# Editing a minibinder against endoribonuclease YbeY

The chemical problem at this site on YbeY, from a Gammaproteobacteria bacterium, is that greasy side chains lie among charged ones. A binder has to cover the former without stranding the latter away from water and without a partner.

Target sequence: MTMRLDLQQAVEAEDLPEEHDFQRWCEAALVAAGQETAVELTIRLCDNAEIQQLNRDFRGKDKPTNVLSFPFEALPIDPLQLLDAYAGDTAQLDLPLLGDIVMAPEVIAAEAQAQGKMLHDHFAHMSIHGVLHLLGYDHSKSTDAEAMERLEIDILHGLGIANPYNYIADSG

Starting 78-residue minibinder: MRIILPLDVEVVLYPKDDDKKPIEVEFKNEMIWVPEGVEIKINLGDDIFYIKGEPGYPIRIKKEGDYIVIEMMKKVKN

All structures here, and all gains, losses and neutral effects, are computational estimates rather than measurements. Each variant is compared with the parent, the best design so far, and its edits carry forward only if it improves on that parent. Edited positions always belong to the binder.

## W to Y at position 33, Y to K at position 57

W33, on strand 3, contacts target R44, L54, F58, F70, D100 and V102, hydrogen-bonding to D100. Loop residue Y57 rests against target E73. Together, the edits yield a predicted tighter binder, the new parent.

Y33 keeps those contacts except R44, and K57 forms a salt bridge with E73. Either the smaller ring or the charge pair could be responsible.

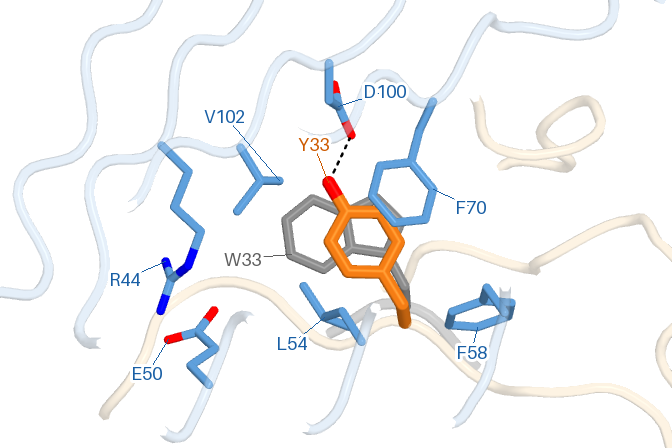
W to Y at position 33 near target L54, F58, F70 and D100, with the old side chain gray, the new one orange and target residues blue. These views use one predicted model apiece and draw its polar contacts as dashes; the text follows the consensus of the predictions, so the two can differ.

## R to V at position 2, R to A at position 60

Loop residue R2 pairs with target E40 and hydrogen-bonds to the target's Q92 backbone, while R60, on strand 6, pairs with target D100. Following these edits, the complex shows impaired predicted binding.

V2 touches target F72, and A60 has no lasting contact. Removing positive charge from an acidic surface is the likely cost, even though binder K62 switches from target D6 to D100.

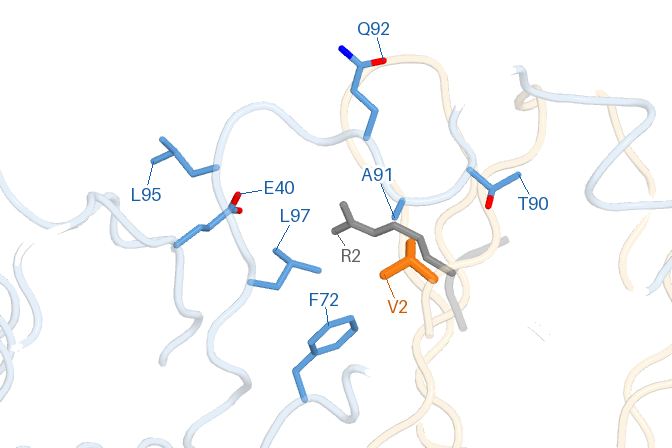
R to V at position 2, with target E40, F72 and Q92.

## V to L at position 76

V76, in the C-terminal loop, nestles among target F58, R59, L68 and F70. Computed binding strength for this variant is far lower than for the parent.

L76 loses L68, and binder K77 loses its salt bridge to target D138. The longer side chain probably fits the hollow poorly and displaces the tail.

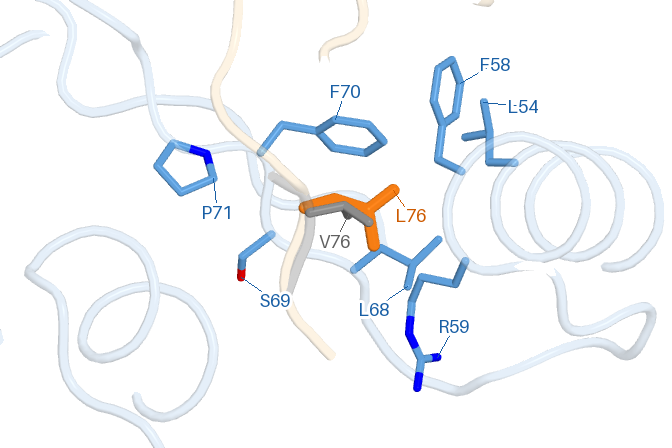
V to L at position 76, with target F58, R59, L68 and F70.

## E to S at position 71

E71, on strand 7, lies against target F72. Predicted affinity improves after the edit, so this becomes the parent.

S71 retains that contact, and binder R2 now reaches target F72 and the L95 backbone. Serine plausibly avoids the cost of holding a carboxylate against a hydrophobic ring.

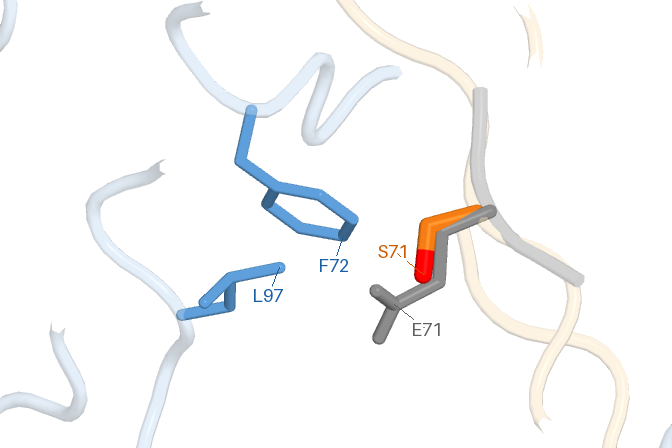
E to S at position 71, with target F72 and L97.

## R to E at position 2

R2 now engages target E40, F72 and the L95 backbone. Introduced into the parent, the edit produces no net change in modelled binding.

E2 keeps only F72, so arginine's polar contacts seem dispensable. That points toward R60 as the source of the earlier paired loss, though it is never edited alone.

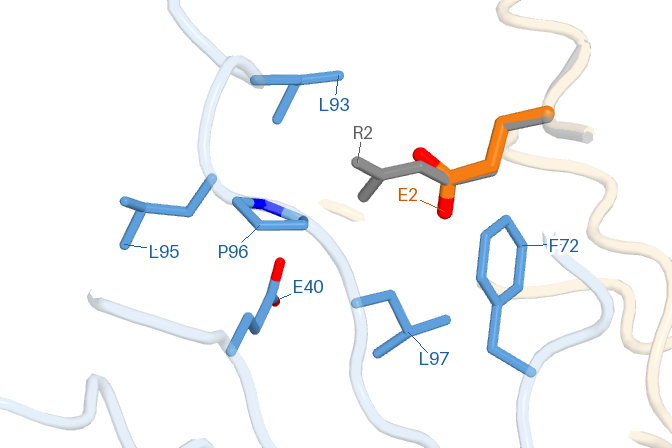
R to E at position 2, with target E40, F72 and L95.

## F to I at position 49, M to R at position 72

F49, on strand 5, touches target L83. M72, on strand 7, leans on target E73 and shares a backbone hydrogen bond with it. The edits yield a binder predicted to be about equivalent to the parent.

I49 only grazes target L82. R72 keeps the backbone bond, which needs no particular side chain, and forms no salt bridge.

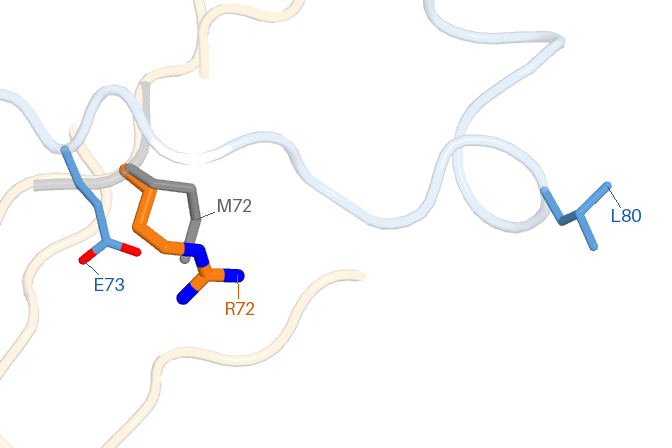
M to R at position 72, with target E73 and L80.

## Y to G at position 33

Y33 covers target L54, F58, F70 and V102 and hydrogen-bonds to target D100. Following the edit, predicted binding is severely impaired.

G33 merely brushes F58. Deleting the ring leaves the hydrophobic patch uncovered and removes the hydrogen bond, and glycine may also loosen the strand.

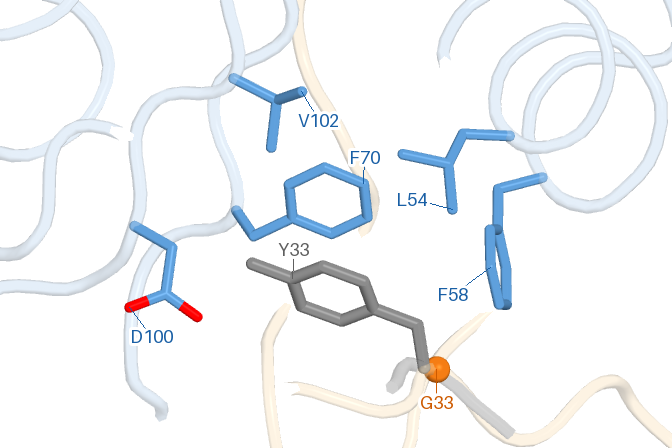
Y to G at position 33, with target L54, F58, F70, D100 and V102.

## I to L at position 3, M to R at position 72

I3, on strand 1, contacts target L80 and L83, while M72 has its side-chain and backbone contacts with target E73. Computed binding strength seems level with the parent's.

L3 retains only L83, and R72 again preserves the backbone bond. Both positions appear tolerant.

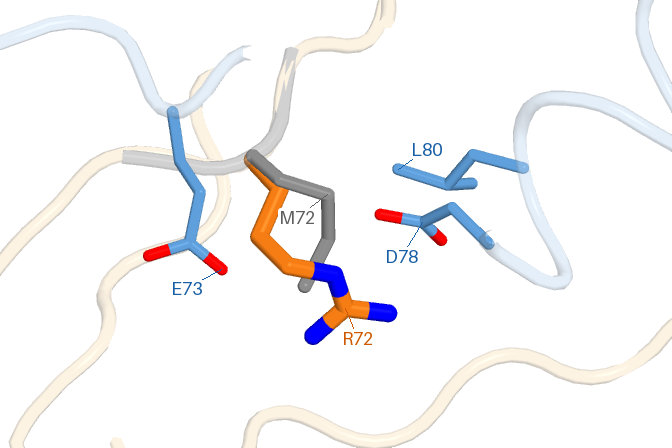
M to R at position 72, with target E73, D78 and L80.

## Y to F at position 33, P to Y at position 58

Y33 spans the target's hydrophobic patch and D100, and loop residue P58 sits against target F58 and F70. Predicted affinity after the edits is sharply reduced.

F33 keeps the packing but cannot hydrogen-bond to D100, and binder Y58 loses F70. A covered carboxylate missing a partner could explain the drop, as could a bulky ring replacing a rigid proline.

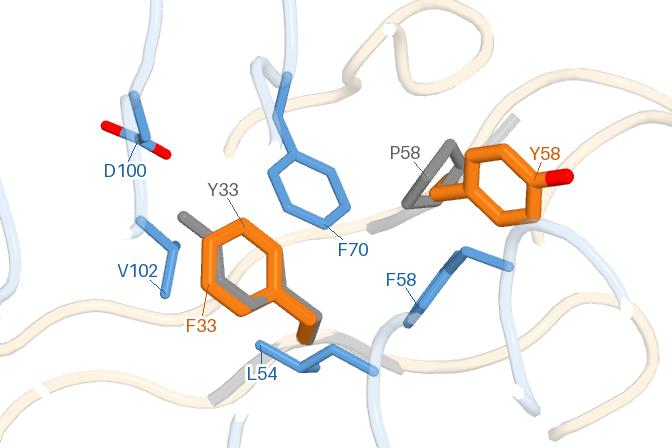
Y to F at position 33 and P to Y at position 58, with target F58, F70 and D100.

## K to Q at position 74

Loop residue K74 runs along target P71, F72 and E73, with a backbone hydrogen bond to P71. The edit produces essentially no change in modelled binding.

Q74 keeps all of this and adds a hydrogen bond to the F72 backbone. Positive charge seems unnecessary here.

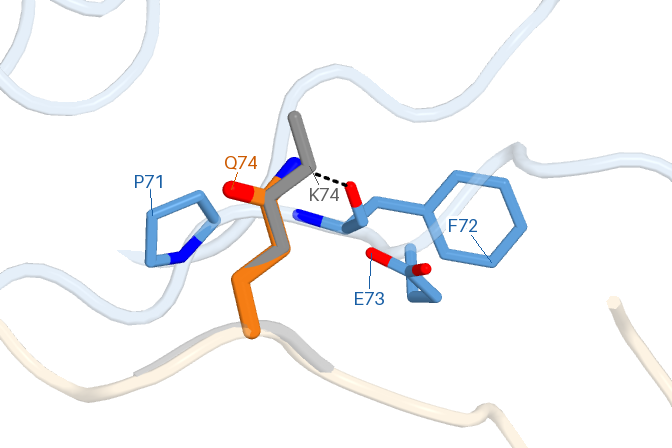
K to Q at position 74, with target P71, F72 and E73.

## M to L at position 73, K to E at position 77

In the tail, M73 contacts target F70, P71 and F72. K77 pairs with target D138, touches target H133 and bonds backbone to backbone with target S69. The edits yield a much looser predicted binder.

L73 keeps the same neighbors, whereas E77 puts a negative charge beside D138. Repulsion is the natural suspect, but a poor leucine fit cannot be excluded.

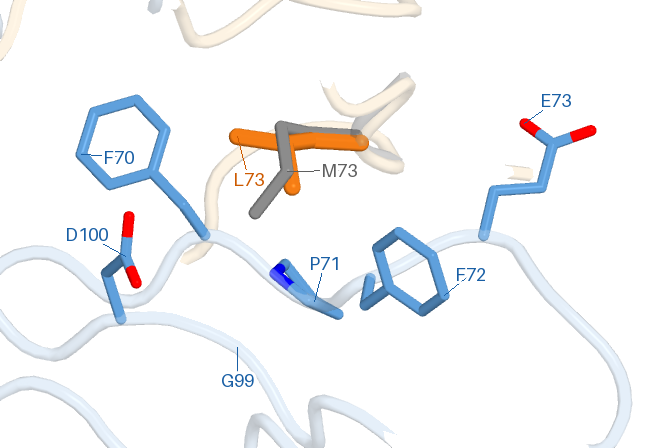
M to L at position 73, with target F70, P71 and F72.

## I to M at position 42

I42, on strand 4, only skims target L83. Following the edit, predicted binding is about unchanged.

M42 makes no persistent contact, so there was probably little to lose.

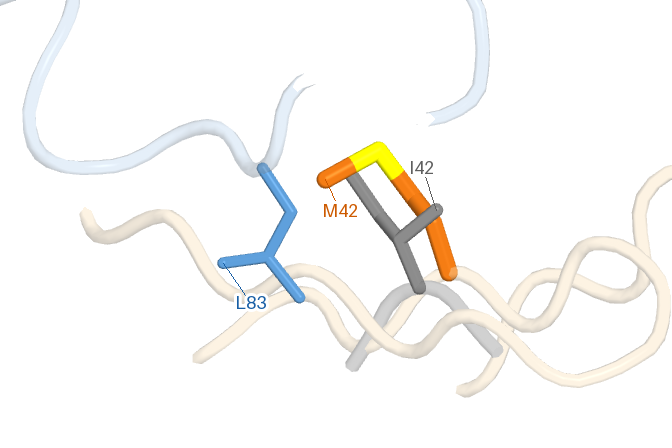
I to M at position 42, with target L83.

## V to I at position 34

V34, on strand 3, has marginal contact with target F58. Computed binding strength stays roughly level with the parent's.

I34 is just as marginal. Neighboring side chains on a strand point opposite ways, so it likely faces away from the patch that Y33 covers.

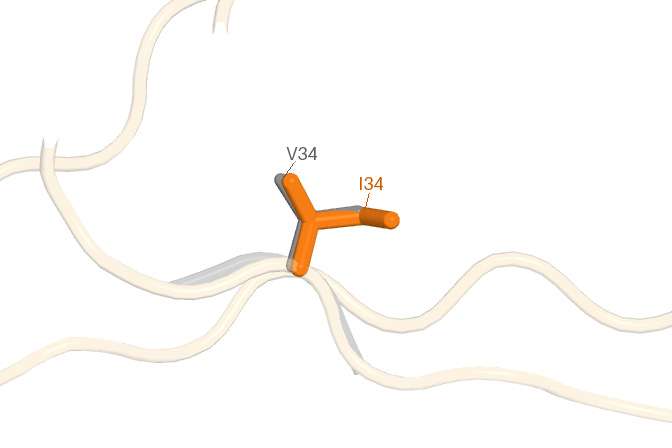
V to I at position 34, with no target residue close enough to draw.

## E to D at position 30, K to N at position 62

Loop residue E30 sits near the like-charged target D6. K62, on strand 6, forms a salt bridge with D6 and hydrogen-bonds to target T42. Predicted affinity after the edits is reduced.

D30 grazes target R44, and N62 loses steady contact. Short, neutral asparagine is the likelier cause, although the edits are not separated.

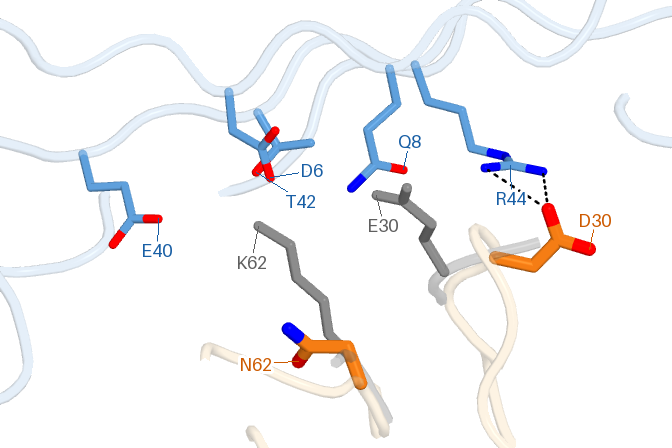
K to N at position 62 and E to D at position 30, with target D6, T42 and R44.

## M to L at position 31, Y to N at position 67

M31, on strand 3, touches target Q8, T42 and R44. Y67, on strand 7, contacts target G88, D89 and Q92. The edits produce a gain in modelled binding, giving a new parent.

L31 lies against R44 and target D100, while N67 lets go of the target. Binder M1 gains a backbone bond to target A74, but binder K57 loses its salt bridge. The contacts do not clearly explain the gain or assign it to either edit.

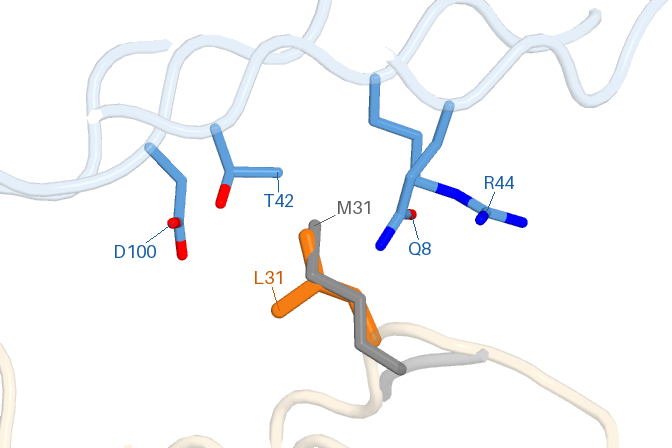
M to L at position 31, with target Q8, T42, R44 and D100.

## K to R at position 62

In this parent, K62 bridges target D6 and E40 and hydrogen-bonds to target T42. The edit yields a looser predicted binder.

R62 keeps D6 and T42 but loses E40. Charge alone seems insufficient, and lysine's compact tip may fit better between these acids.

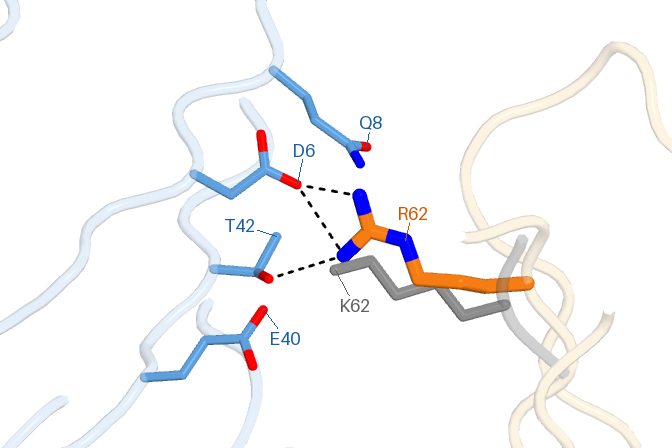
K to R at position 62, with target D6, E40 and T42.

## What this target wants

The best design carries L31, Y33, K57, N67 and S71, and is predicted to bind far better than the start, with a confidently modelled interface.

Final sequence: MRIILPLDVEVVLYPKDDDKKPIEVEFKNELIYVPEGVEIKINLGDDIFYIKGEPGKPIRIKKEGDNIVISMMKKVKN

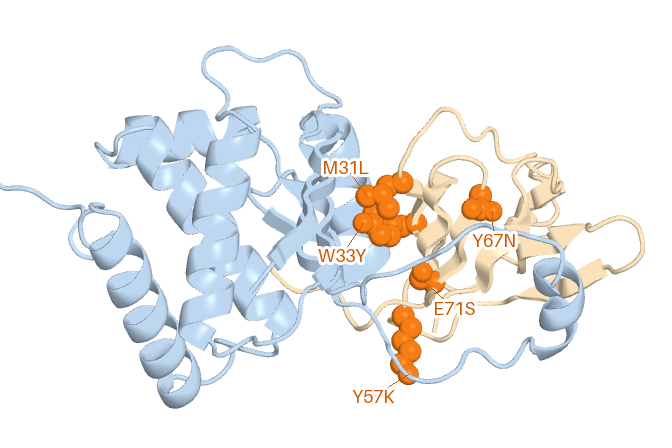
The final complex, with the target pale blue, the binder pale orange and side chains that differ from the start as orange spheres.

The predictions favor an aromatic at binder position 33 that covers target L54, F58, F70 and V102 while donating a hydrogen bond to D100. They also favor compact valine at 76, in a tail held by backbone bonds to target S69, P71 and E73, and serine over glutamate at 71.

Positive side chains appear to suit the target's acids, with lysine at 62 for D6 and E40. Paired edits suggest, less firmly, keeping arginine at 60 for D100, lysine at 77 for D138 and proline at 58. Binder positions 2, 3, 34, 42, 49, 72 and 74 tolerate the neutral-outcome substitutions described above.

The edits to avoid, on these predictions, are removing the ring at 33, enlarging 76 to leucine, replacing lysine at 62 and, probably, putting an acid opposite target D138.